# Fitting a helical minibinder to Agathobacter Prp

An arginine stands out on the surface of Prp, a ribosomal-processing cysteine protease from Agathobacter, placing a positive charge beside a patch of isoleucine, leucine and alanine. A 67-residue minibinder lays its second and third helices across this mostly helical site. Every complex described here is a computed model, and every binding outcome is a prediction drawn from such models, not a measurement.

Target sequence: MIQISIDNDAITIDGHSEDAPHGQSVPCEAVTVLVNTYIASLAEYKEPKYELWSGHFAIKLDLIKYLEGTILTRAFKAGLEMVAQAYPEYISMI

Starting binder: VDLEFLRDFREELRRSSPDRRRFVRPAAEAFRQIVREALEDGLDDDDDIRALLRDLVDLILEVLRDR

Modelled complex:
Amino acid sequence: MIQISIDNDAITIDGHSEDAPHGQSVPCEAVTVLVNTYIASLAEYKEPKYELWSGHFAIKLDLIKYLEGTILTRAFKAGLEMVAQAYPEYISMI
Amino acid sequence: VDLEFLRDFREELRRSSPDRRRFVRPAAEAFRQIVREALEDGLDDDDDIRALLRDLVDLILEVLRDR
Repeated sequence: MIQISIDNDAITIDGHSEDAPHGQSVPCEAVTVLVNTYIASLAEYKEPKYELWSGHFAIKLDLIKYLEGTILTRAFKAGLEMVAQAYPEYISMI
Repeated sequence: VDLEFLRDFREELRRSSPDRRRFVRPAAEAFRQIVREALEDGLDDDDDIRALLRDLVDLILEVLRDR
């Protein structure tokens, strides 16, 4: 199960989908693409501070309150919601 | 999102090995284009952002399912 927690102060993503061997899971790979896309996009404006390793992503939103950062964050949240809706058995939004 | 941009992004995803850096660069360009469109065209509503992202997310899932 992938657990996604979103509030005004942070976004945290933890776990694995458990639907396929590691590295072959569509839900895990889709979340991974979105996470890496988000941080690469933020880096074009202001280098983000985040935690990223196998089964874990966390970012504090207090450093991302500038205009472009808020737009990118809203896009990232929407992307995560869309992937979670596509894979409700493997992704939980809490 | 521009149809020619989506064709280029889809092609890059298909050519990518398991190396996720190749996926990330075209996807990051798509995110930056969404930012520009939101700022230039006044797409600041969450529903408008979701509409632009729907095509990108659908493409990502399509390519990942076909691998």

Each mutant is made from the template, the best design so far, and compared with it. Mutations are always in the binder.

## The connecting loop and helix 2

Asp44Gly, in the loop between helices 2 and 3, makes predicted binding much weaker. Binder Asp44 has a backbone hydrogen bond with target Arg74, whereas the mutant cannot be placed reliably on Prp. Glycine still has backbone groups to offer, so its extra flexibility may be what unsettles the loop.

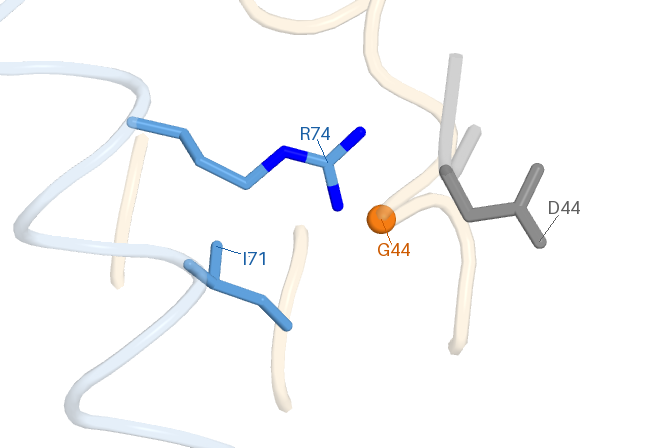
Asp44Gly near target Ile71 and Arg74, with the old side chain in gray, the new residue in orange and target residues in blue. In every panel, a dashed line is a polar contact in that particular model; the text counts only contacts that most of the models share.

Val35Ile+Asp45Glu is expected to be a far weaker binder. In the template, Val35 on helix 2 rests against target Glu68, Ile71 and Leu72, while the loop's Asp45 only grazes target Arg74. Each side chain gains just one carbon, yet no dependable complex emerges, and either could be responsible.

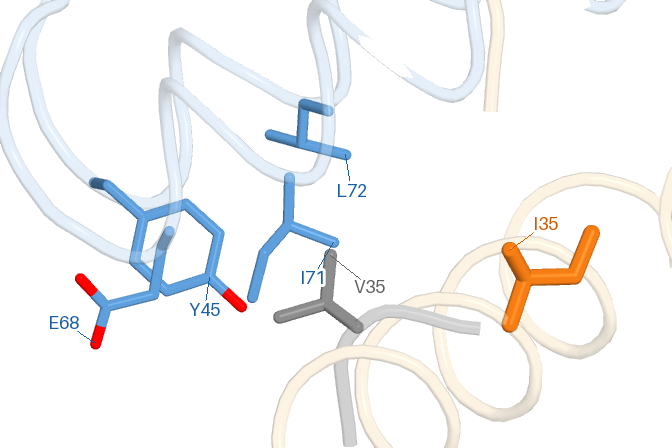
Val35Ile, overlaid on the template's pose, with target Tyr45, Glu68, Ile71 and Leu72.

With Ala28Met+Asp45Glu, predicted binding is much weaker. Ala28 on binder helix 2 lies close enough to target Ser41 for a backbone hydrogen bond, and the mutant's placement is uncertain. Methionine may be too long for that gap, although the loop mutation shared with the previous mutant could also be the cause.

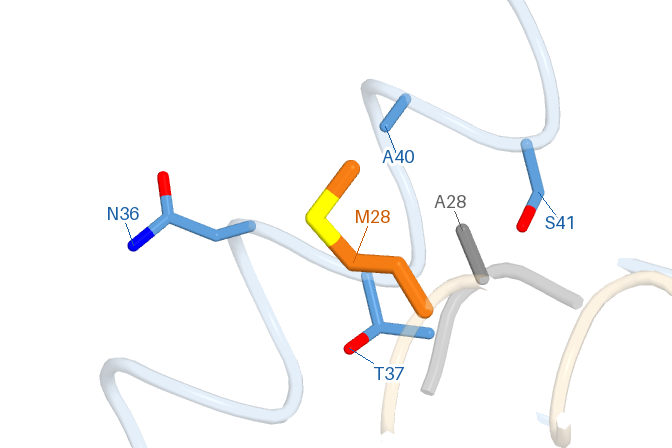
Ala28Met beside target Asn36, Thr37, Ala40 and Ser41.

Phe23Leu, early in helix 2, gives stronger predicted binding. Leucine keeps the hydrophobic contact that the ring makes with target Val33. Elsewhere, binder Arg32 and Arg67 gain salt bridges to target Glu44 and Glu29, respectively, and binder Asp45 gains a backbone hydrogen bond with target Arg74. The smaller side chain may let the whole binder settle more comfortably. This mutant becomes the template.

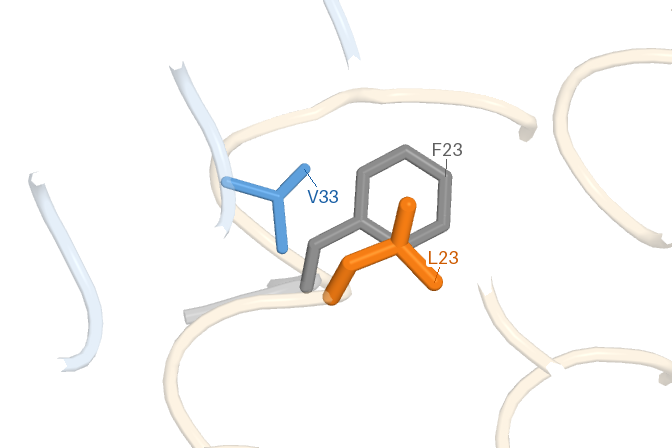
Phe23Leu next to target Val33.

## The hydrophobic center and its flanks

Ala27Ser+Leu53Ala is expected to be a stronger binder. On helix 2, serine touches target Thr37 as alanine does. On helix 3, leucine spans target Ala75, Ala78 and Met82, while the new alanine reaches only Ala75.

Other contacts shift too. Binder Ala28 now meets target Ala40, binder Arg32 trades its salt bridge for packing against target Ser41 and Tyr45, and binder Phe31 leaves target Ser41 and Phe76. Removing bulk may allow the helices to reseat, but neither mutation can be credited alone. Both join Phe23Leu in the template.

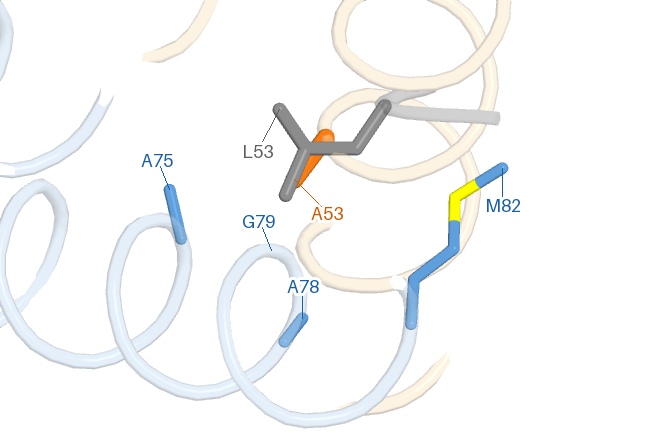
Leu53Ala facing target Ala75, Ala78, Gly79 and Met82.

For Val35Leu, predicted binding is far weaker. Leucine retains valine's contacts with target Glu68 and Ile71 but exchanges target Leu72 for Tyr45. Binder Arg32 loses target Ser41, and binder Leu61 moves from target Val83 to Tyr87. Shape seems to matter here: leucine branches farther from the backbone and may not fit where the compact valine does.

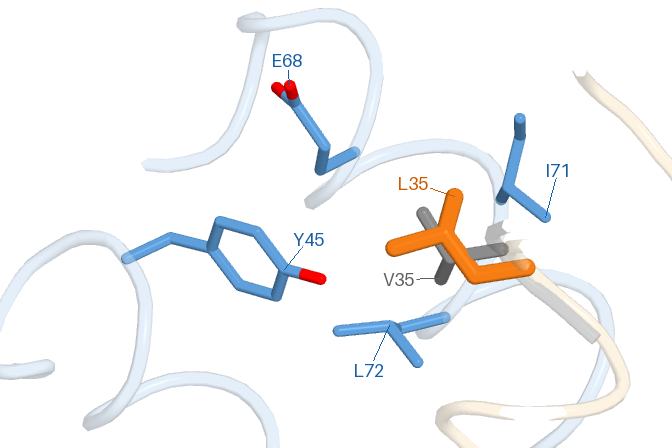
Val35Leu among target Tyr45, Glu68, Ile71 and Leu72.

Val35Leu+Ile49Met is expected to be a much weaker binder. The template's Ile49, on helix 3, lies against target Ile71, Arg74 and Ala75, sharing Ile71 with binder Val35. With both replaced, the model finds no convincing arrangement. Flexible methionine does not rescue the leucine, though its own effect is unknown.

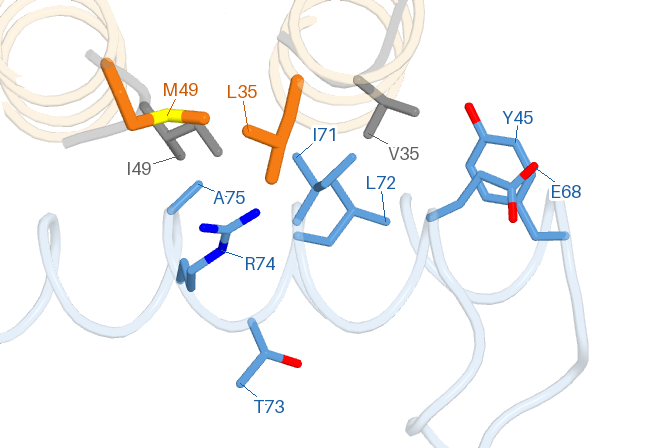
Val35Leu+Ile49Met, superimposed on the template's pose, with target Tyr45, Glu68 and Ile71 through Ala75.

Asp19Ser+Val35Leu leaves predicted binding far weaker. Binder position 19 sits in a loop and makes no lasting contact with Prp as either residue. Leucine again reaches target Tyr45 instead of Leu72, and the binder's Arg20, Ala28 and Ile49 lose packing against target Glu29, Ala40 and Ile71, respectively. Val35Leu probably accounts for the result.

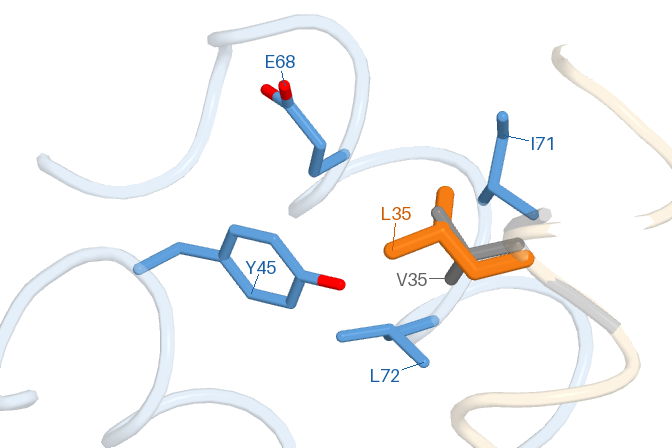
Val35Leu with target Tyr45, Glu68, Ile71 and Leu72 around it.

Ile34Pro yields much weaker predicted binding. Binder Ile34 only brushes target Ile71 and Ala75, yet the mutant has no well-defined position on Prp. Proline lacks the amide hydrogen needed for helical hydrogen bonding, so it likely distorts helix 2 and displaces its neighbors.

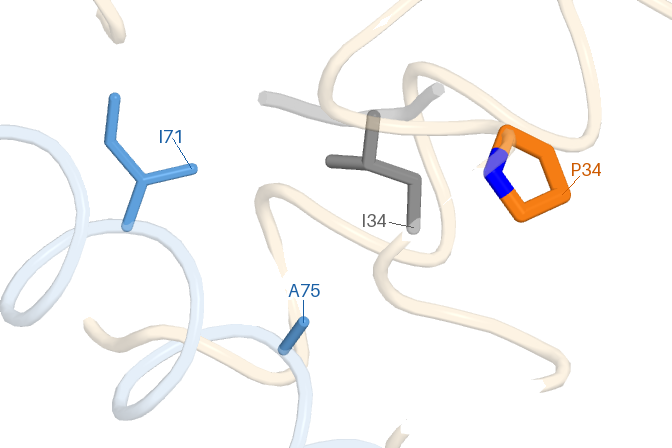
Ile34Pro, overlaid on the template's pose, near target Ile71 and Ala75.

The Val24Leu mutant is expected to be a far weaker binder. Valine at this helix 2 position leans on target Asn36, and leucine gives no trustworthy complex to inspect. A longer side chain may simply lack room against the opposing helix.

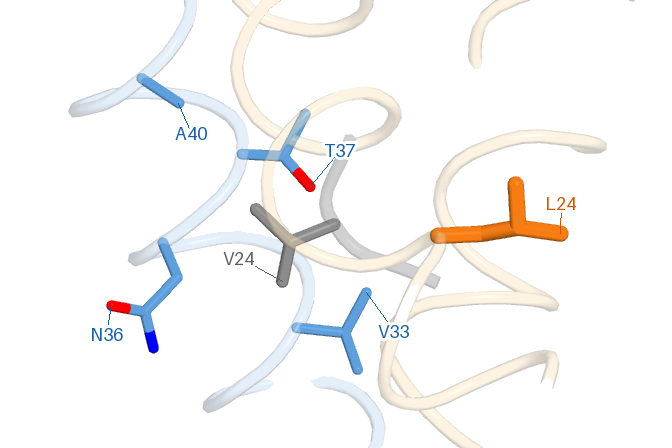
Val24Leu, set onto the template's pose, with target Val33, Asn36, Thr37 and Ala40.

With Val35Leu+Ile60Val, predicted binding is much weaker. Position 60 on binder helix 3 skims target Val33 with either side chain. Leucine repeats its exchange of target Leu72 for Tyr45, while binder Arg32 and Ile49 lose target Ser41 and Ile71, respectively. The recurring pattern points to position 35.

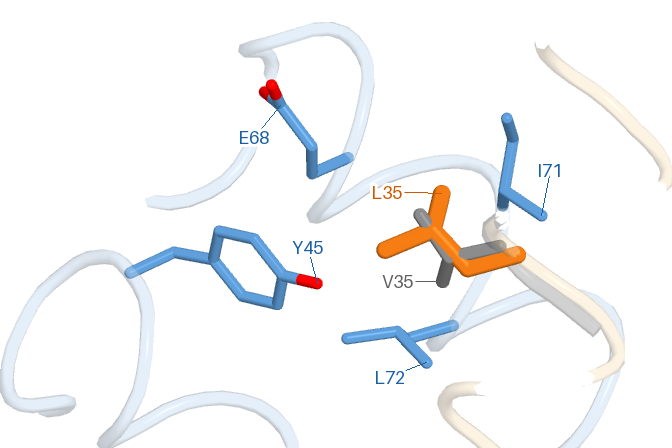
Val35Leu opposite target Tyr45, Glu68, Ile71 and Leu72.

Phe31Ile makes predicted binding far weaker. From the middle of helix 2, the phenylalanine ring bridges target Thr37 on one side and target Leu72 and Ala75 on the other. The mutant cannot be positioned with confidence. Isoleucine is also hydrophobic but probably lacks the reach and flat shape to fill this space.

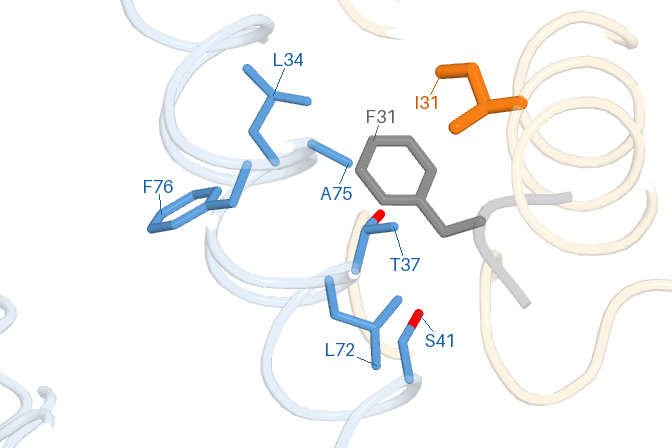
Phe31Ile, superimposed on the template's pose, amid target Leu34, Thr37, Ser41, Leu72, Ala75 and Phe76.

## The helix ends and the surface between them

Leu39Gln leaves predicted binding about the same. Late in helix 2, leucine's packing against target Leu67 gives way to a hydrogen bond from glutamine to target Glu68. One interaction plausibly offsets the other, and the template keeps leucine.

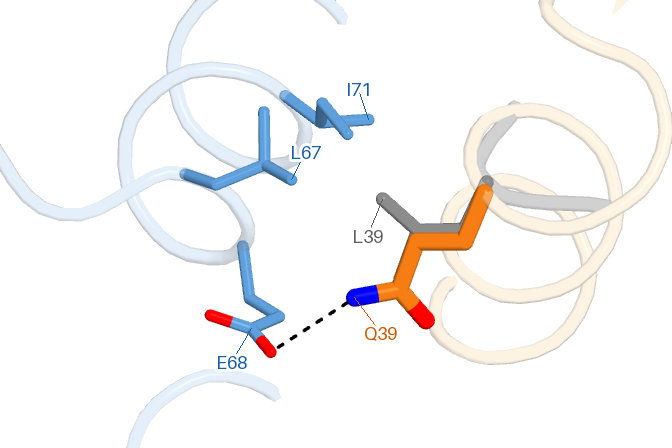
Leu39Gln beside target Leu67, Glu68 and Ile71.

Leu64Arg is expected to be a much weaker binder. Near the end of helix 3, leucine sits against target Glu29 and Ala30. Arginine could in principle pair with that glutamate, but no reliable complex results. Binder Arg20 and Arg67 already engage it, so another positive charge may crowd them while sacrificing nonpolar packing.

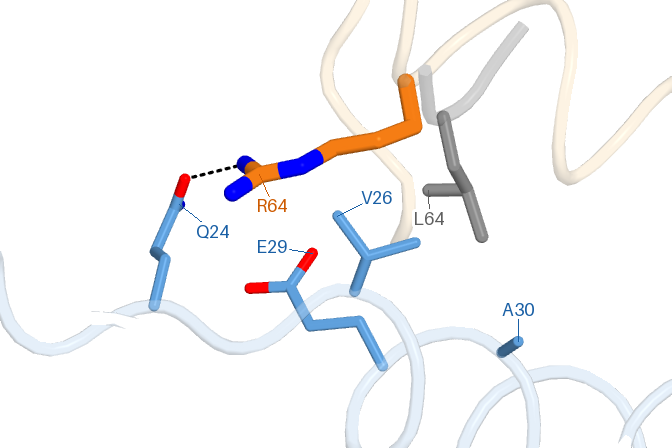
Leu64Arg near target Gln24, Val26, Glu29 and Ala30.

For Arg20Tyr+Phe31Asp, predicted binding is far weaker. The mutant's placement is unresolved, but chemistry suggests two problems on helix 2. Tyrosine cannot reproduce arginine's salt bridge to target Glu29, and aspartate would bury a charge where the ring meets target Thr37, Leu72 and Ala75. Their effects cannot be separated.

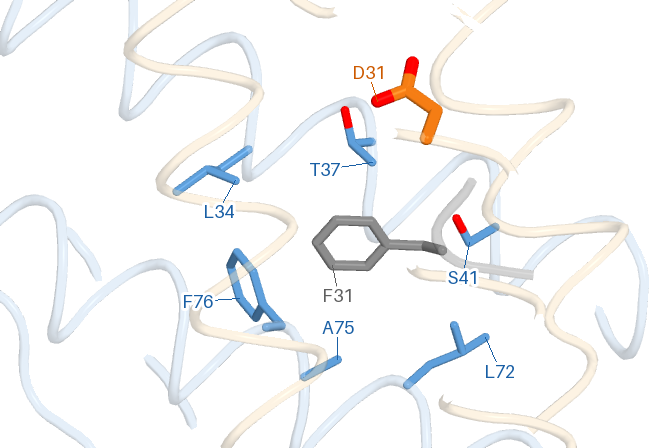
Phe31Asp, overlaid on the template's pose, amid target Leu34, Thr37, Ser41, Leu72, Ala75 and Phe76.

Ile60Trp+Leu64Phe gives much weaker predicted binding. Tryptophan covers target Val33, Leu34 and Thr37, where isoleucine hardly reaches Val33. Phenylalanine keeps target Ala30 and replaces Glu29 with Val26 and Val33. However, the binder's Leu23 and Val57 lose target Val33 and Leu34, respectively, and its Leu61 slips from target Val83 to Tyr87. The large rings appear to gain their contacts at the expense of the existing fit.

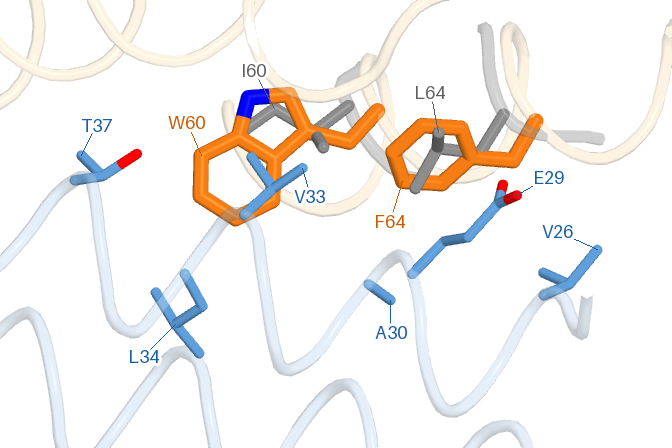
Ile60Trp+Leu64Phe with target Val26, Glu29, Ala30, Val33, Leu34 and Thr37.

Ile34Tyr+Ile49Val is expected to be a far weaker binder. Both template isoleucines face target Ile71 and Ala75, Ile34 only lightly, and the mutant has no credible placement. Tyrosine may crowd this patch or valine may underfill it, but the contacts cannot settle which.

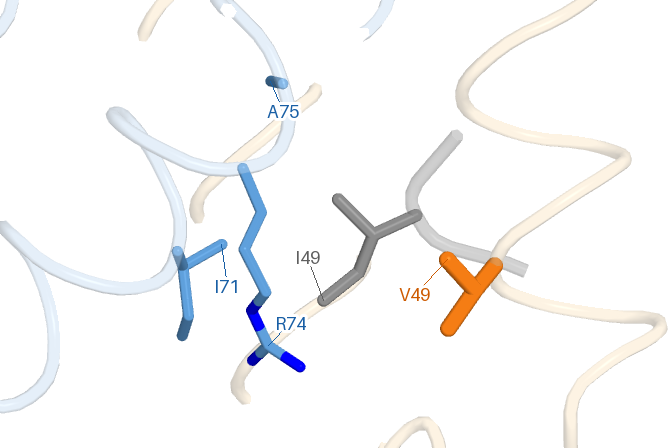
Ile49Val, set onto the template's pose, with target Ile71, Arg74 and Ala75.

## The whole interface

The best design carries Phe23Leu+Ala27Ser+Leu53Ala. It is expected to be a far stronger binder than the starting design, and its interface is modeled with confidence.

Final binder: VDLEFLRDFREELRRSSPDRRRLVRPSAEAFRQIVREALEDGLDDDDDIRALARDLVDLILEVLRDR

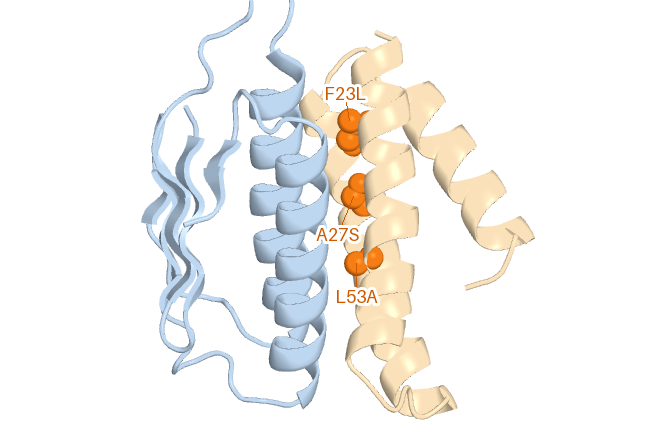
The final complex, with Prp in pale blue, the binder in pale orange and the side chains changed from the start as orange spheres.

The predictions favor a closely fitted hydrophobic center: an aromatic ring at binder position 31 between target Thr37, Leu72 and Ala75, a compact valine at 35 against target Ile71 and Leu72, and valine at 24 beside target Asn36. They also prefer leucine to phenylalanine at 23, and serine at 27 paired with alanine at 53. Around these, the best model retains binder Ile49 and Asp46 against target Arg74, and binder Arg20 and Arg67 in salt bridges with target Glu29. Binder position 39 accepts either leucine or glutamine.

The models argue against leucine at binder positions 24 or 35, loss of the ring at 31, arginine at 64, and large aromatics together at 60 and 64. They also disfavor changes likely to disturb the backbone, namely proline within helix 2 and glycine at loop position 44.